The target is L-rhamnose mutarotase from Actinomycetes.

Target sequence: MVSTPTVDQILNDTTQKSDSRCGFVLRVREDKLDEYLQAHCHVWEEMRDALSRSGWRNYSLFVDPETAVVFGYFEADDVWQAMNCMENEEINTKWQAEMAQYFVQPDGGTNYFLSQYFYLQ

Starting nanobody (VHH), numbered sequentially along the chain: DVQLVESGGGLVQPGGSLRLSCVASGFDLIDPPMGWVRQAPGKGLEWVSEIIPAFIITYADSVKGRFAISRDNAKNTLYLQMNRLKPEDTAVYYCARGEDGPSGKFYAGQGTQVTVSS

Here is the predicted structure of the unmutated complex.
């Protein structure tokens, strides 16, 4: 493996990252996955309004039902600002309190952001 | 330089409340996953709460309904509101910043002691 860059070097050096795209991973409890998915069939109108108001666009959630791993993706003019705006919404606090029951207990690495390393417009 | 400074610990009777604060410098709190981890005497580390920007908050089963994590991004400060404290909540509490990806590595401050005792 002579002269081969490490994964960390590749991800740190990429020019494909953007402040406009965000990917993340969530770990749902396997025994509560059905309830979690059911809750997303009926996302509160106030919650949908808050996401739009905060500038979240093309927000998608994907799940691997065998592992209960959820991949999320959204776009915004500035994902950092969009997340900050959403965090300040009172309805988000209520939604998070309702959703907390579905996630695995924290262990310092269960939920995390993903690195973008490729982009094709 | 990355720094996390915890405060707000102290001695409190069972049933009491405390609010811990963690002031971050060298980075914006909104960017990484953040959380609170505690270490009780003679025990290992236990993650009590984790917040991922905007809307993902998780709690250990042992603290659900009693503890609430929050943050003030303008002050770059993370909080842990602890209510209905029990003797088993006695520990050093650390503010923790996760690394990107699933590495499990984190940075923590010096900690603040919480003692719940009659």

Every structure and binding outcome here comes from computation, with nothing measured experimentally.

## Round 1: I30T and I56H

Two binder isoleucines turn polar: Ile30, which rests on the target's helical Asn84, and Ile56, which meets Leu26 on a target strand. Given both mutations, the binder is predicted to bind far worse than the starting design. No reliable pose emerges. Lost hydrophobic contact is a plausible cause, though neither mutation is tested alone.

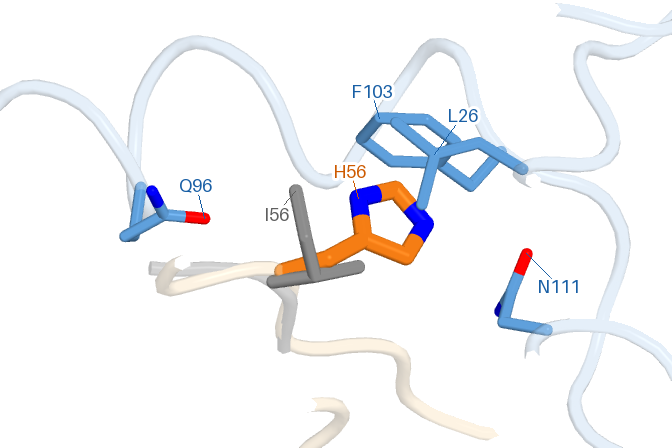
I56H overlaid on the earlier pose near target Leu26 and Phe103, with the old side chain gray, the new one orange and target residues blue. The close-ups each come from a single predicted structure, whose polar contacts are dashed; only those that persist from model to model count as bonds in the text.

## Round 2: A54L and T58N

Binder Ala54 touches target Met83 and makes a backbone hydrogen bond to Asn92, while binder Thr58 lies against target Phe103 and Pro106. A54L with T58N is predicted to render the binder less potent than the start. The variant cannot be placed with confidence. Leucine may crowd the helix, or asparagine may miss the packing that threonine's methyl group provides.

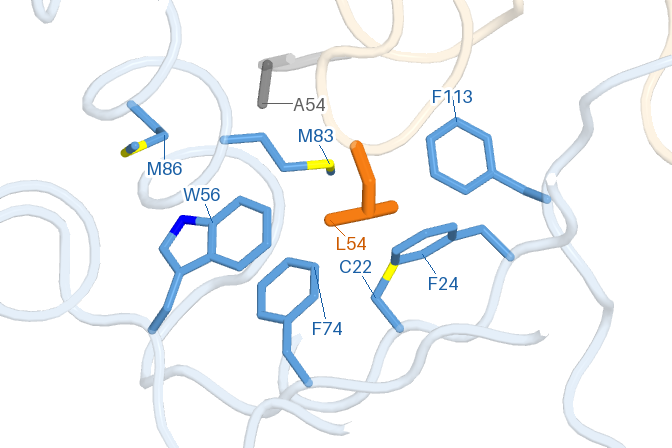
A54L overlaid on the earlier pose, among target Phe24, Trp56, Met83 and Met86.

## Round 3: A54P

This round changes only binder Ala54, the neighbor of target Met83 and Asn92. With A54P, modelled binding drops sharply. There is no dependable structure to inspect, but a second rigid residue directly after binder Pro53 may keep this loop from fitting the target.

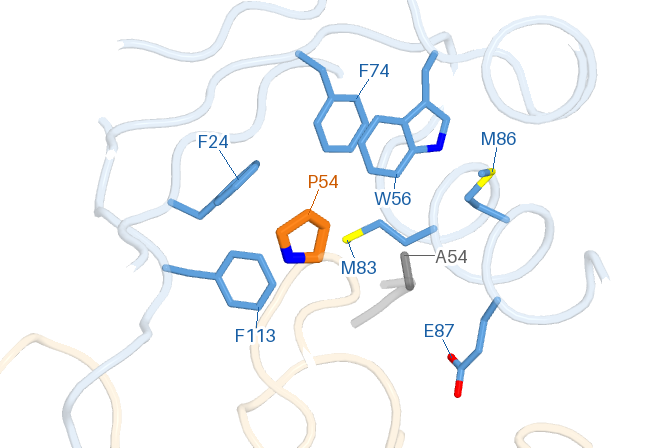
A54P overlaid on the earlier pose, near target Trp56, Met83, Met86 and Glu87.

## Round 4: D28I and I56N

Binder Asp28 has no consistent partner, whereas Ile56 contacts target Leu26. If D28I and I56N were made, predicted binding would be severely compromised. The pose is again uncertain. Both polar replacements of Ile56 accompany large losses, suggesting that the position needs a hydrophobic side chain, although each comes with a second mutation.

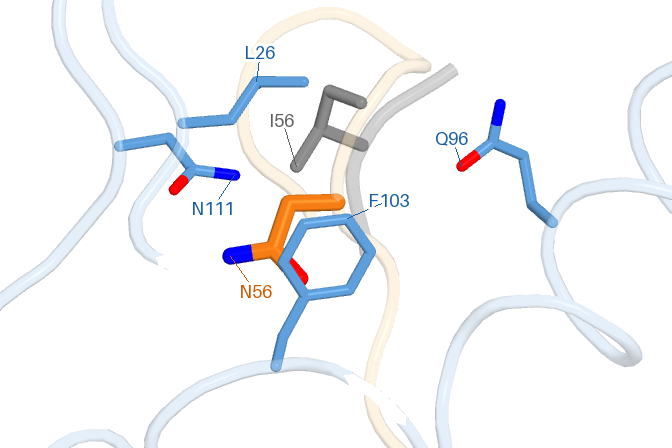
I56N with target Leu26, Gln96, Phe103 and Asn111.

## Round 5: I52H and F55A

Binder Ile52 sits against target Asn111 and Phe113. Binder Phe55 contacts target Phe24, Trp56 and Gln96, with a backbone hydrogen bond to the last. The I52H and F55A variant is predicted to be a much weaker binder than the start. It yields no convincing complex. Removing a ring from an aromatic cluster could be costly, as could the more polar histidine.

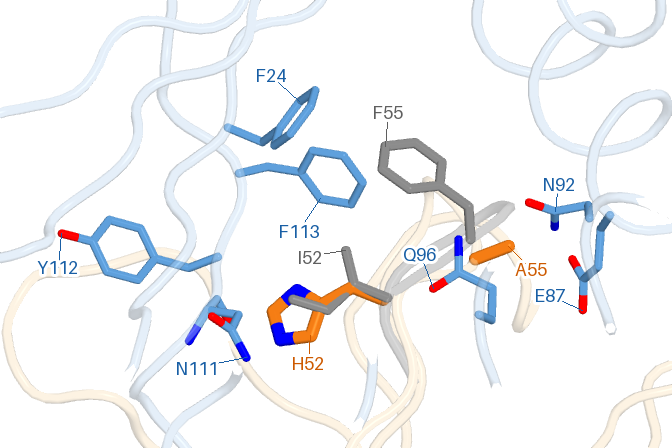
F55A and I52H overlaid on the earlier pose, near target Phe24, Gln96, Asn111 and Phe113.

## Round 6: I52L

Binder Ile52, beside target Asn111 and Phe113, becomes its isomer leucine. Judged against the start, I52L confers essentially no change in predicted binding, so the start remains the current lead. Leu52 keeps target Asn111 and trades Phe113 for Tyr112. The site apparently accepts different branching when size and hydrophobicity are preserved.

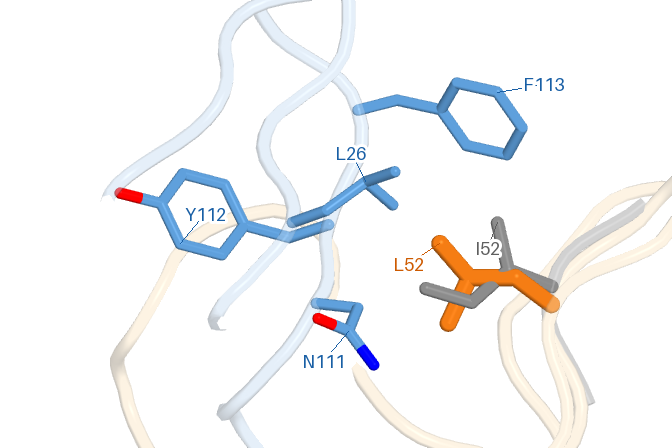
I52L beside target Asn111, Tyr112 and Phe113.

## Round 7: I52D

Aspartate now replaces the same binder isoleucine next to target Asn111 and Phe113. Given I52D, the binder is expected to bind far worse than the current lead. No trustworthy pose results, but this single mutation pins the loss on position 52. A short carboxylate probably pays heavily for shedding water against an aromatic surface.

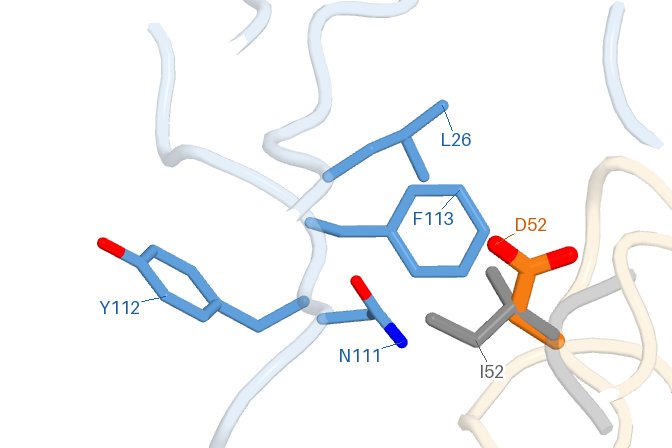
I52D overlaid on the earlier pose, beside target Asn111, Tyr112 and Phe113.

## Round 8: D31K and P53M

Binder Asp31 only grazes target Trp80 and Phe113, and binder Pro53 leans on that same phenylalanine. D31K with P53M is predicted to make the binder more potent, and this variant becomes the current lead.

Lys31 lies against target Trp80, while Met53 reaches target Phe24, Trp56 and Met83 as well as Phe113. Binder Ile52 also picks up target Tyr112, and binder Ala54 meets target Glu87. Flexible methionine plausibly fills a hydrophobic pocket beyond proline's reach, and lysine's long chain suits a tryptophan ring. Their shares of the gain cannot be separated.

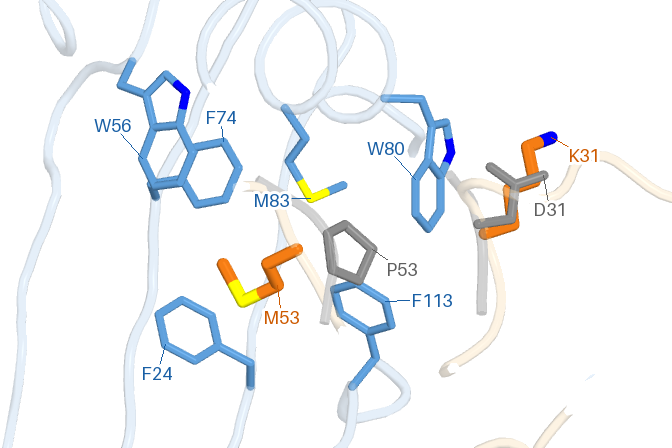
P53M and D31K with target Phe24, Trp56, Trp80, Met83 and Phe113.

## Round 9: K31Q and A54P

In the current lead, Lys31 contacts target Trp80, and Ala54 contacts target Met83, Met86 and Glu87 while hydrogen bonding to Asn92. With K31Q and A54P, modelled binding holds about steady, and neither is kept.

Gln31 retains the tryptophan contact. Pro54 retains alanine's partners, including the backbone bond, and adds target Trp56. Binder Phe55 exchanges its packing on target Gln96 for Met47 and Trp95. Compared with round 3, proline may be tolerated because it now follows methionine instead of another proline, though position 31 differs too.

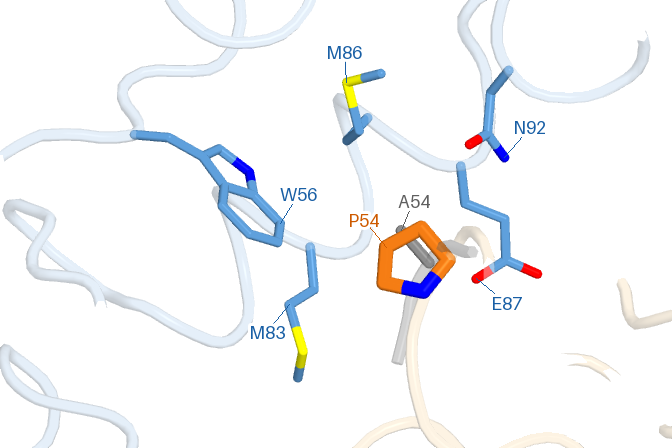
A54P among target Trp56, Met83, Met86, Glu87 and Asn92.

## Round 10: I51R

Binder Ile51 makes only glancing contact with Glu87 on a target helix. If I51R were made, computed binding would be compromised relative to the current lead. Arg51 does pack against that glutamate and form a salt bridge, so the contacts do not explain the loss. One possibility is that the nanobody needs isoleucine here to support its own loop.

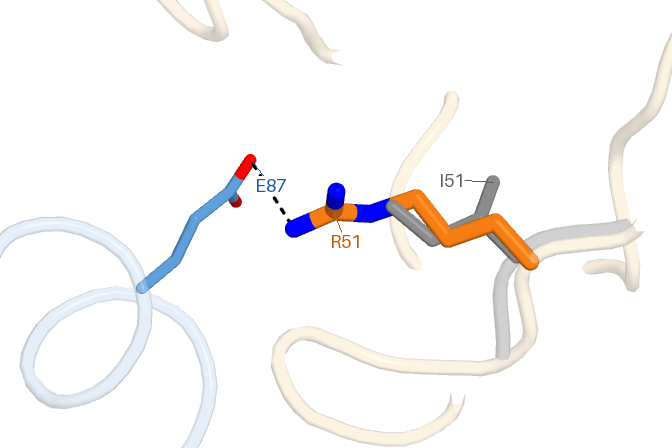
I51R next to target Glu87.

## Round 11: E50I and P102M

Binder Glu50 touches target Pro106 and Gly108 and hydrogen bonds to the Gly108 backbone, despite the like charge of nearby Asp107. Binder Pro102 rests on target Tyr112. As a variant of the current lead, E50I with P102M is predicted to be a weaker binder.

Ile50 keeps only target Pro106, while Met102 still meets target Tyr112. Glutamate's hold on the loop may be worth more than relief from charge repulsion, though P102M could also contribute.

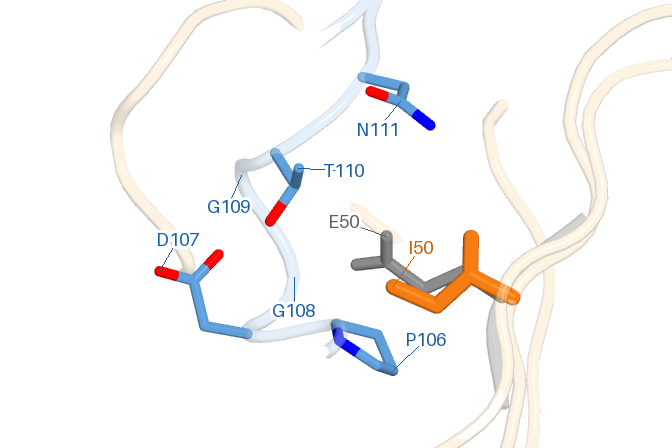
E50I beside the target loop from Pro106 to Asn111.

## Round 12: P32Y

Binder Pro32 has no persistent contact with the target. Judged against the current lead, P32Y confers improved predicted binding and is carried forward.

Tyr32 itself only brushes target Phe113, but target Gln96 gains a backbone hydrogen bond from binder Ala54 and packing from binder Ile57. The benefit may be indirect, with the removal of proline letting neighboring loops settle differently.

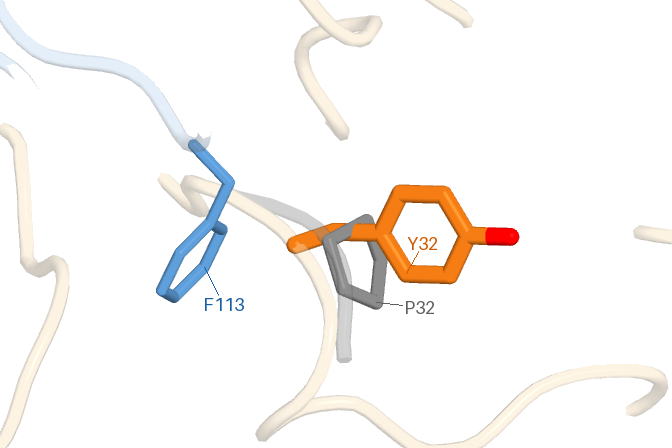
P32Y near target Phe113.

## Round 13: M53Y and I56W

Binder Met53 sits among target Phe24, Trp56, Phe74, Met83 and Phe113, and binder Ile56 touches target Leu26 and Phe103. Given M53Y and I56W, the binder is predicted to bind worse than the current lead.

Tyr53 retains only target Met83 and Phe113, while the new tryptophan adds target Phe24 and Phe113 to isoleucine's partners. A rigid ring at 53 may be unable to follow methionine into the pocket, and the extra bulk at 56 could also interfere.

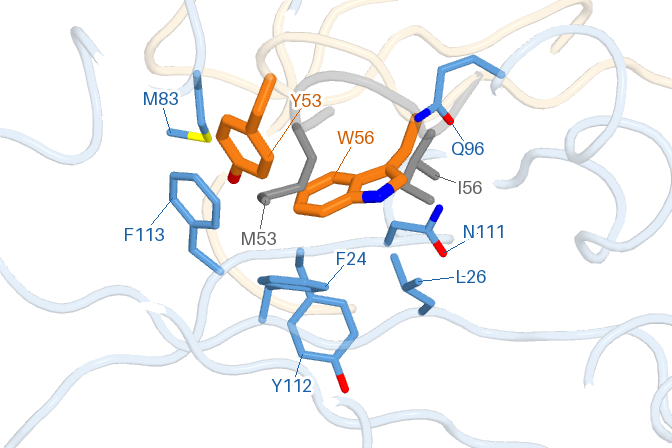
M53Y and I56W with target Phe24, Leu26, Met83 and Phe113.

## Round 14: K31L and M53F

These mutations replace binder Lys31, on target Trp80, and the pocket-filling binder Met53. Together they are expected to render the binder less potent than the current lead.

Leu31 loses the tryptophan contact. Phe53 lies on target Phe24, Leu26, Tyr112 and Phe113, giving up Trp56, Phe74 and Met83. Both aromatic replacements thus miss part of the pocket, which suggests that shape matters alongside hydrophobicity, although neither is tested alone.

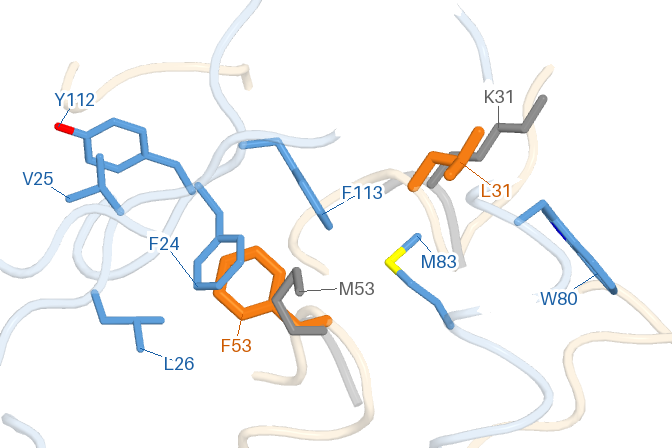
M53F and K31L with target Phe24, Leu26, Trp80, Tyr112 and Phe113.

## Round 15: Y59W

Binder Tyr59 skims Gln105 and Pro106 in a target loop. With Y59W, computed binding stays about level, and the current lead stands. Tryptophan packs more fully on both residues, but the target Gln96 contacts gained in round 12 disappear. The local gain and the losses elsewhere may cancel.

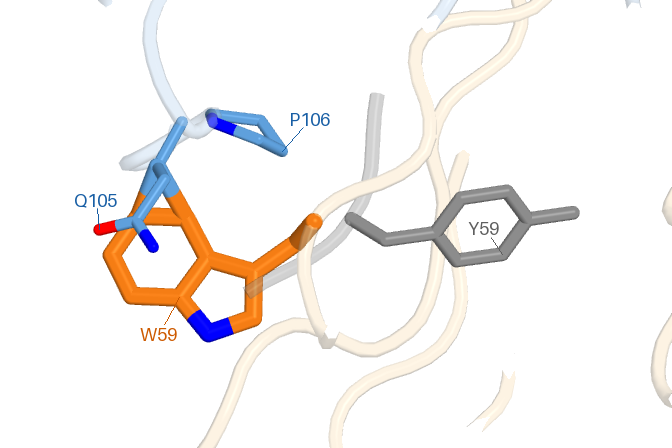
Y59W beside target Gln105 and Pro106.

## Round 16: Y59F and P102E

Binder Tyr59, at the edge of target Gln105 and Pro106, loses its hydroxyl, and binder Pro102, on target Tyr112, becomes glutamate. With both made, predicted binding would be about unchanged, so the current lead stays.

Phe59 remains peripheral and Glu102 finds no stable partner, while binder Glu50 gains contact with target Gly108 and a bond to the Gly109 backbone. Neither the hydroxyl nor the proline contact appears essential.

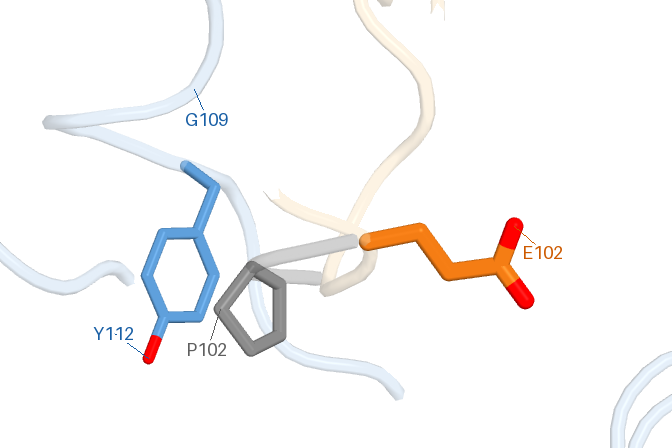
P102E near target Gly109 and Tyr112.

## Round 17: I52L and G104T

Binder Ile52 now contacts target Asn111, Tyr112 and Phe113, while binder Gly104 scarcely reaches target Gly108 and Gly109. The I52L and G104T variant is predicted to be a stronger binder than the current lead, and both mutations are kept.

Leu52 adds target Phe24, and Thr104 has no lasting target contact. Binder Glu50 gains a hydrogen bond to the target's Asp107 backbone and packing on Gly108, while binder Ala54 loses target Met86 and its bonds to Asn92 and Gln96. Since I52L alone is neutral in round 6, the gain could reflect leucine's changed surroundings, an indirect effect of threonine, or both.

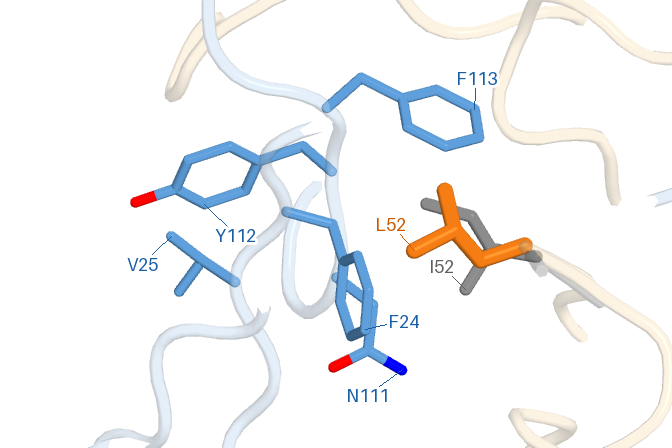
I52L with target Phe24, Asn111, Tyr112 and Phe113.

## The best design and what the target wants

The round 17 design is the best overall. It carries D31K, P32Y, I52L, P53M and G104T, has a confidently modelled interface, and is predicted to bind far better than the start.

Final sequence: DVQLVESGGGLVQPGGSLRLSCVASGFDLIKYPMGWVRQAPGKGLEWVSEILMAFIITYADSVKGRFAISRDNAKNTLYLQMNRLKPEDTAVYYCARGEDGPSTKFYAGQGTQVTVSS

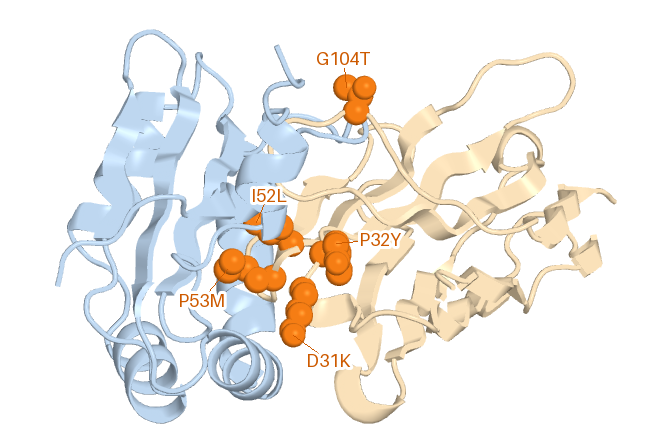
The whole final complex, with the target pale blue, the binder pale orange and side chains that differ from the start as orange spheres.

The predictions favor a hydrophobic binder loop at positions 52 to 56, fitted to the target surface around Phe24, Leu26, Trp56, Met83 and Phe113. On the binder, that means leucine or isoleucine at 52, flexible methionine at 53, a compact residue at 54, phenylalanine at 55 and isoleucine at 56. Nearby, they favor tyrosine at 32 and a long polar side chain at 31 against target Trp80. Several of these preferences rest on paired mutations.

Polar contacts surround this core in the model. Binder Glu50 bonds to the target backbone at Asp107 and Gly108, binder Arg71 pairs with target Glu87, and binder Asn73 bonds to target Asn84 and Glu87, though positions 71 and 73 are never varied. Binder positions 59 and 102 appear more forgiving.

The predictions argue most directly against aspartate at 52, arginine at 51 and consecutive prolines at 53 and 54. More tentatively, they disfavor aromatic rings at 53, polar residues at 56, and giving up the binder's Phe55 ring or Glu50 carboxylate.